# Nanobody mutations against an NADH:ubiquinone oxidoreductase 30kDa subunit domain-containing protein

Eubacteriales target: MEPINEIIPIEMDQFLSTVIQFKMDKMRLVQICASRLPAQYELSYCFARELDMWTLRLVVDEDTPVPSITQMYPCAFLQENETAELFGVKIQNIEHDYNSRLYRIDRETPFKEKG

Starting nanobody, numbered sequentially along the chain: QVQLQESGGGLVQAGGSLRLSCAASGNTSSINVMGWYRQAPGKERELVASIIFGVIKNYADSVKGRFTISRDNAKNTVYLQMNSLKPEDTAVYYCAATLGRPRLSRLYSPDYWDYWGQGTQVTVSS

Co-folded model of the target and the binder:
């Protein structure tokens, strides 16, 4: 059976519930990628089970906060922090138990478009 | 095996609302994808709405903003709430399900779906 690799465009109002469902289905988080669009960001959350992959693709306006998935996938904290730092994406509820200084974006980001 | 039974169809005036139900019975624990198709007279079946992984909802352009698919996992039931109905929505509505792996790219292929209900008539008068 051929492995699948599907991109699933997803709206913000379904994002966390889908990640919760993926965690309940025991999927692995493979990576988080970001791309800049005009006045927006495209975020791709790649999940896998065995050889099959499903990527949740979320498009947000520059100043729209995106909820952190670290409650379901603690391994995401580094990738979320890197995405926020490099692109300026506002990711909320990054794990506070590690002291928010590790996750904060406090200065200029090299990939954020000036608006 | 899995059996699907639609209900909730009927005659309604344009602008009105109906709620369709699709009850799944039998060996339902592996159903990850369910959907609603419709077939108007003289036309092929078309996908109206789907729900994958039990949470991700997709809609045909012609029904976006008017129809809502939902699932009650406790009852193994999927619903289609149809609002602002138009005469063009007149069709037999079919529930469909698959035990296959969720694949967004295959939702529009009728051969992707393993089980079909017998259909329920929706008639929207002007």

All structures and binding effects here were inferred by computation rather than observed experimentally.

## The CDR2 and CDR3 loops

The first mutant changed I to M at position 56, R to M at 101 and R to H at 103. Predicted affinity fell far below the baseline, initially the starting nanobody. No reliable pose emerged. In CDR3, binder R101 and R103 had formed salt bridges with target D52 and E6, so losing their charges probably hurt.

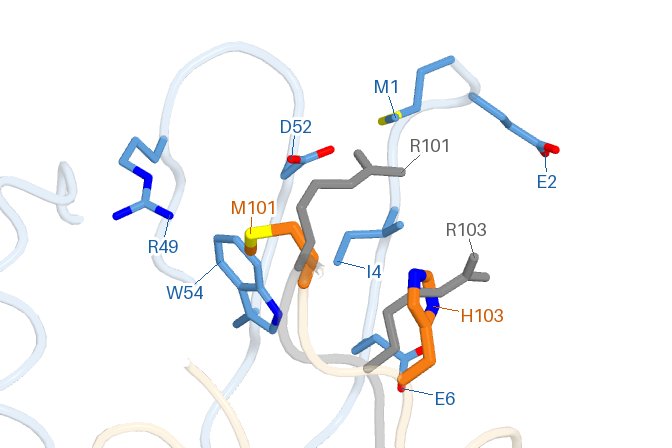
R101M and R103H overlaid on the baseline pose near target E6 and D52, with old side chains gray, new ones orange and target residues blue. These views use one predicted model apiece and draw its polar contacts as dashes; the text counts only contacts that most of the models share.

Against the baseline, I to F at position 52 with L to R at 104 was predicted to give a poorer binder. Position 52 still only grazed target I8. Binder R104 reached target P9, but the hydrogen bonds from positions 104 and 105 to target E6 disappeared, as did binder K57's to target Q14.

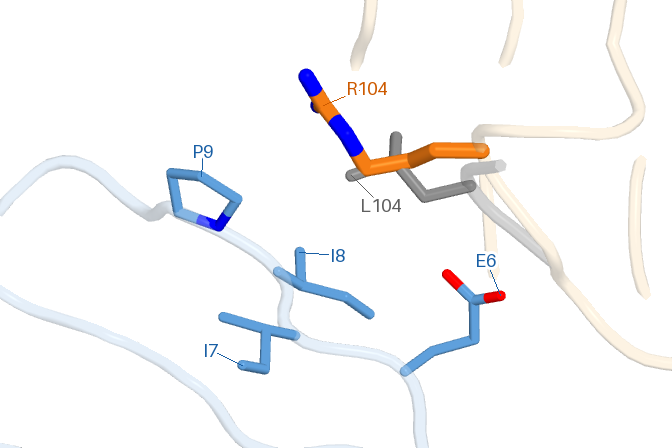
L104R beside target E6, I8 and P9.

With I to R at position 56, R to E at 103 and L to I at 104, modelled affinity was much lower. The pose was uncertain. Plausibly, charge suited neither binder I56's spot against target I8 and T18 nor, when negative, the spot facing target E6.

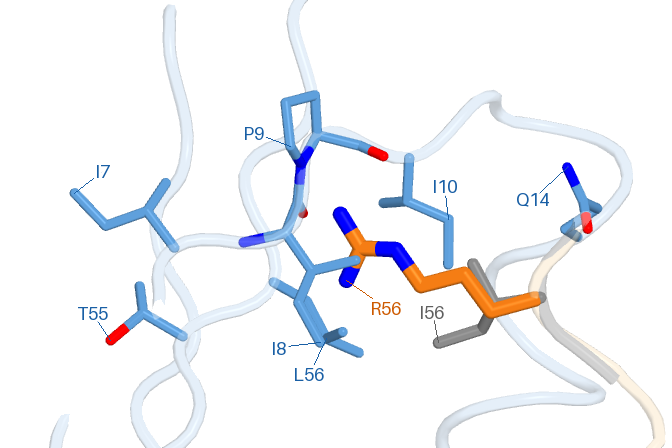
I56R overlaid on the baseline pose near target I8, I10 and Q14.

Our model estimated that L to T at position 99, L to E at 104 and P to E at 110 greatly diminished binding. It found no convincing pose. Only position 104 had steadily contacted the target, so an acid beside target E6 was my main suspect.

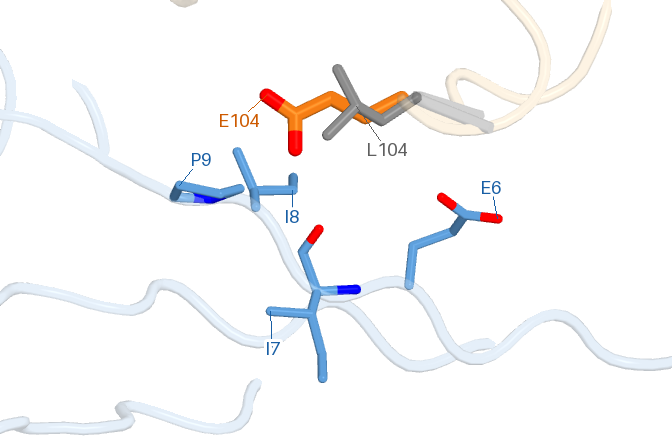
L104E overlaid on the baseline pose near target E6 and I8.

The mutant carrying V to P at position 55, L to I at 104 and S to G at 105 was predicted to underperform the baseline. Binder P55 traded packing on target Q21 for S17 and a backbone hydrogen bond to Q14, while binder K57 lost its bond there. Glycine kept position 105's backbone bond to target E6 but lacked serine's hydrogen-bonding hydroxyl.

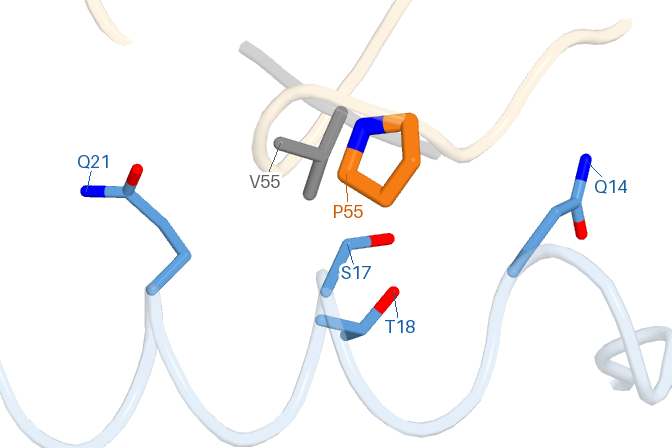
V55P near target Q14, S17, T18 and Q21.

After I to Q at position 56, R to I at 101 and L to K at 104, predicted affinity dropped sharply. No pose was trustworthy. Binder R101 had packed on target M1 and I4, hydrogen-bonded to E2's backbone and paired with D52. Isoleucine could supply neither polar contact, though the other mutations may have contributed.

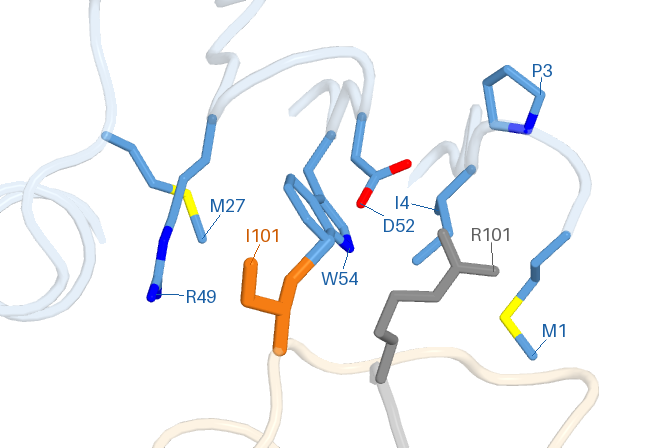
R101I near target M1, I4 and D52.

Together, I to L at position 52, K to T at 57 and D to N at 114 were predicted to make a better binder. This became the baseline. Binder T57 hydrogen-bonded to target Q14 through its side chain, where lysine had used its backbone, and binder R103 added packing on target E6. L52 and N114 made no steady target contact. A short polar residue may suit position 57, but it was never tested alone.

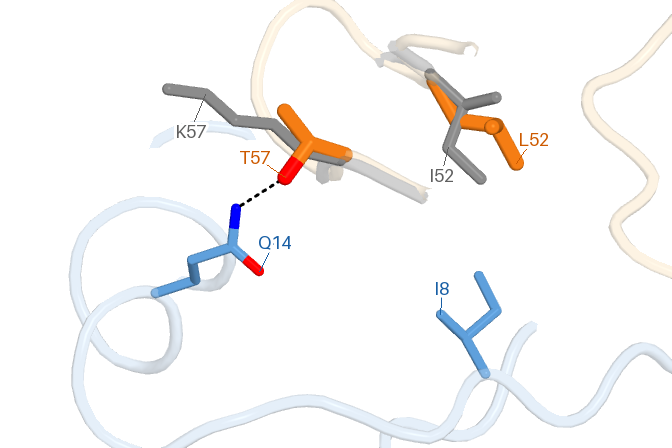
K57T and I52L near target Q14 and I8.

## CDR3 along the target's N-terminal strand

For P to F at position 102, R to Y at 103 and L to A at 104, computed affinity was far lower than the baseline's. Binder F102 packed on target W54 but lost proline's backbone hydrogen bond to it. The salt bridge to target E6 also went, and binder A104 only brushed that residue.

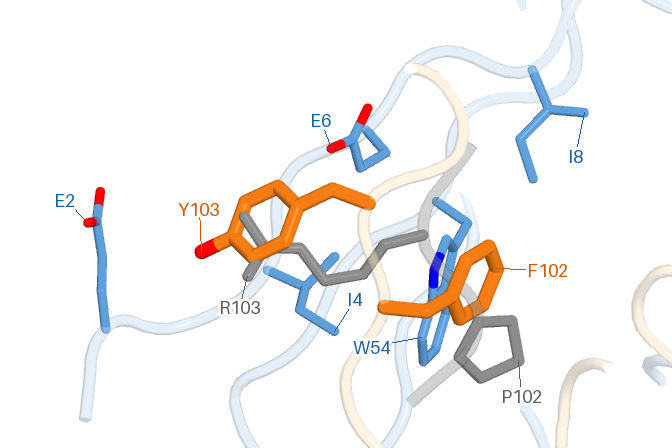
R103Y and P102F near target I4, E6 and W54.

The model estimated that N to V at position 58 with R to Y at 103 boosted binding. Both were carried forward. Binder Y103 packed on target I4 and E6 without a salt bridge, binder L104 gained target I8, and V58 made no steady contact. The bridge therefore seemed dispensable, pointing to positions 102 and 104 for the previous mutant's loss.

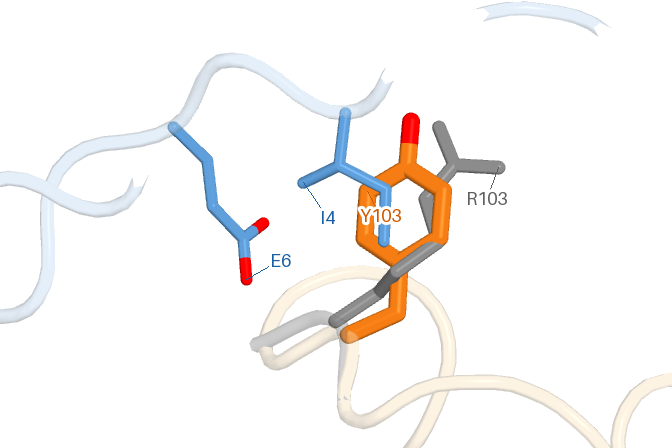
R103Y against target I4 and E6.

Carrying V to K at position 58, L to E at 104 and Y to E at 108, the nanobody was predicted to trail the baseline badly. Binder K58 gained a hydrogen bond to target P9's backbone, and position 108 stayed out of contact. However, binder E104 gave up leucine's contacts with target E6 and I8 and put negative charge near E6, which probably repelled it.

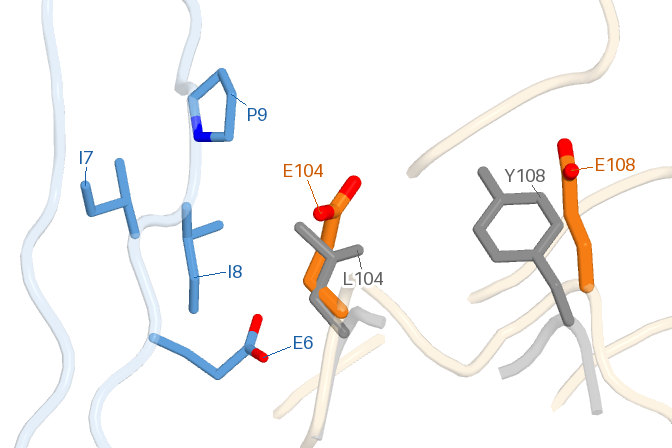
L104E and Y108E, with target E6, I8 and P9.

With P to T at position 102 and Y to L at 103, predicted affinity declined. The backbone bond to target W54 and packing on target I4 and E6 all survived, so the contacts did not explain it. Losing proline's rigidity was one possibility.

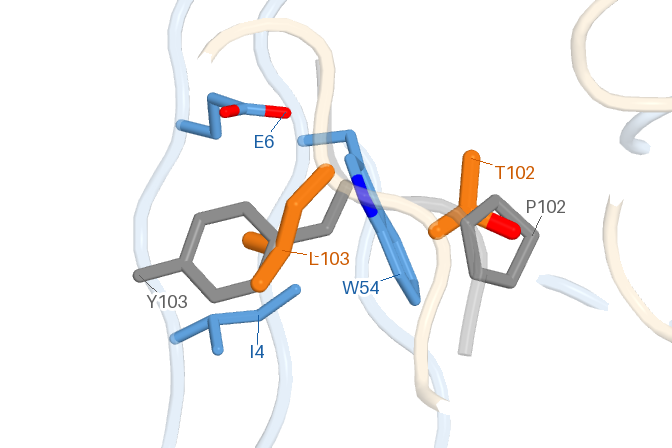
Y103L and P102T near target I4, E6 and W54.

Changing Y to S at position 103, L to R at 104 and S to R at 105 was predicted to leave binding about the same. The baseline stayed. Binder S103 hydrogen-bonded to target E6, perhaps offsetting the side-chain bond lost at 105. Binder R104 packed on target P9 instead of I8, and both arginines kept backbone bonds to E6.

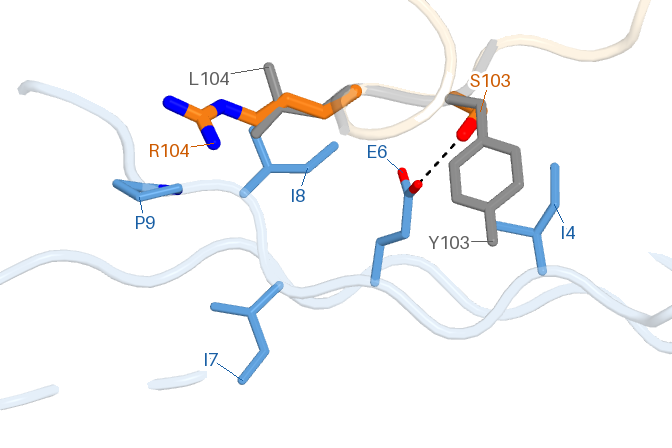
L104R and Y103S near target I4, E6, I8 and P9.

For Y to R at position 103, L to Y at 104 and Y to E at 108, modelled affinity was higher. This became the baseline. Binder R103 restored the salt bridge to target E6, while Y104 kept its backbone bond there and covered both target I8 and P9, probably helped by its broad ring. Binder E108 made no steady contact, and the mutations' individual shares remained unresolved.

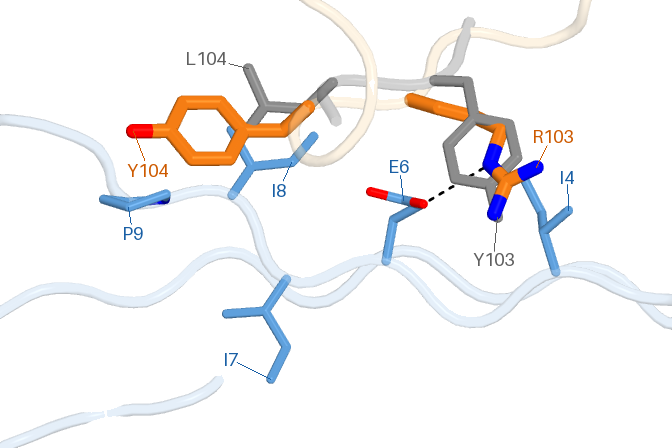
L104Y and Y103R along target I4, E6, I8 and P9.

## Both loops around target I8 and E6

Our model estimated that L to W at position 52 with I to L at 56 weakened binding severely. In this baseline both positions packed on target I8, and both lost that contact. Binder L56 kept target I10 but swapped T18 for Q14, while binder V55 lost its T18 packing and backbone bond to Q14. Despite new contacts from binder F53 and T57, CDR2 apparently fitted less well.

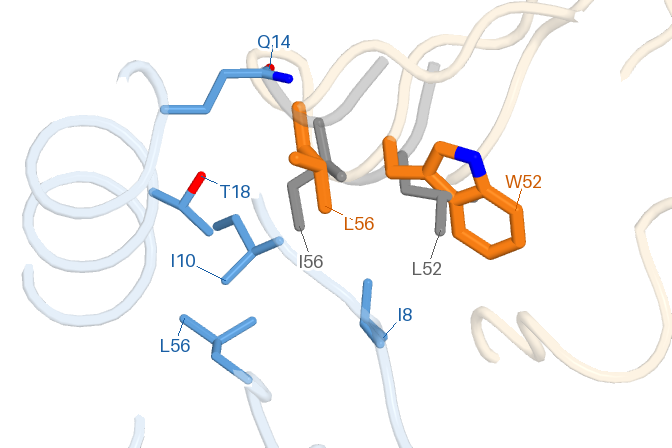
I56L and L52W near target I8, I10, Q14 and T18.

The mutant with R to H at position 103, Y to I at 104 and S to K at 105 was predicted to fall far short of the baseline. A hydrogen bond replaced the salt bridge to target E6, and packing on target P9 vanished. Side-chain bonds from position 105 to target E6 and from binder T57 to target Q14 also went, so the losses probably accumulated.

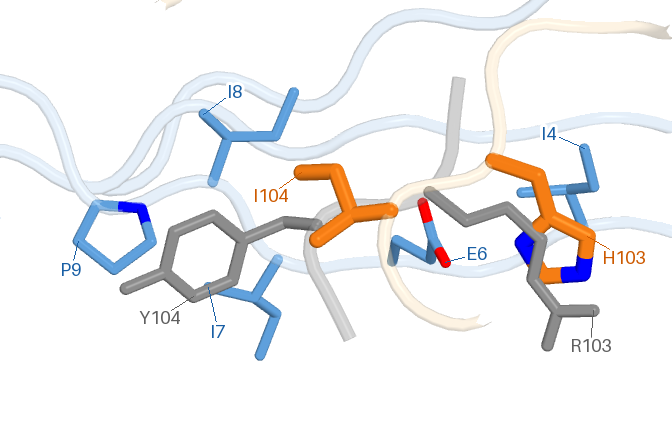
Y104I and R103H near target I4, E6, I8 and P9.

With P to G at position 102 and S to L at 105, predicted affinity fell steeply. No dependable pose remained. Glycine may have loosened the backbone that bonded to target W54, and leucine could not reproduce serine's side-chain bond to target E6.

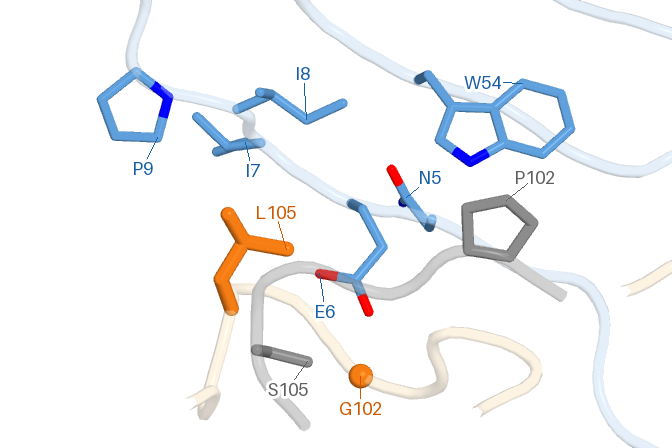
S105L and P102G near target E6 and W54.

## The whole interface

The best design, predicted to bind far better than the start and with a confidently modelled interface, carried I to L at position 52, K to T at 57, N to V at 58, L to Y at 104, Y to E at 108 and D to N at 114.

Final sequence: QVQLQESGGGLVQAGGSLRLSCAASGNTSSINVMGWYRQAPGKERELVASILFGVITVYADSVKGRFTISRDNAKNTVYLQMNSLKPEDTAVYYCAATLGRPRYSRLESPDYWNYWGQGTQVTVSS

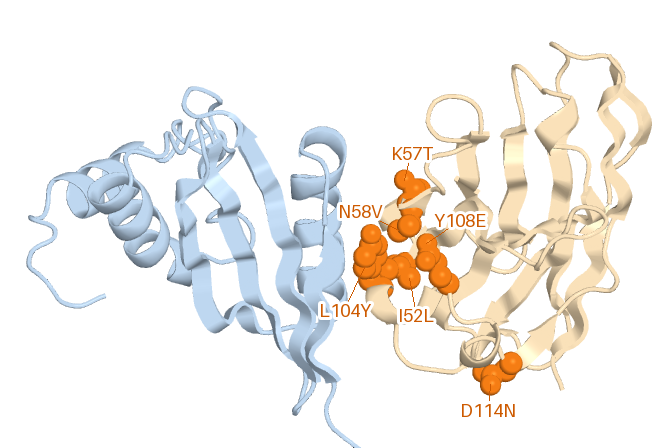
The final complex, with the target pale blue, the binder pale orange and side chains differing from the start as orange spheres.

In CDR2, the predictions favored hydrophobic packing: binder F53 on target F22, M27 and W54, V55 on T18 and Q21, I56 on I8, I10 and T18, and L52 on I8. Binder T57 added a short polar side chain for target Q14.

In CDR3, they favored binder R101 paired with target D52, P102 bonded through its backbone to target W54, and arginine or tyrosine at 103 against target I4 and E6. The best arrangement had tyrosine at 104 across target I8 and P9, with that residue's backbone and binder S105 hydrogen-bonding to target E6.

Since mutations always came in groups, the warnings are tentative. The predictions favored avoiding acids at 103 and 104, aromatics at 52, and replacement of binder I56, R101 or P102.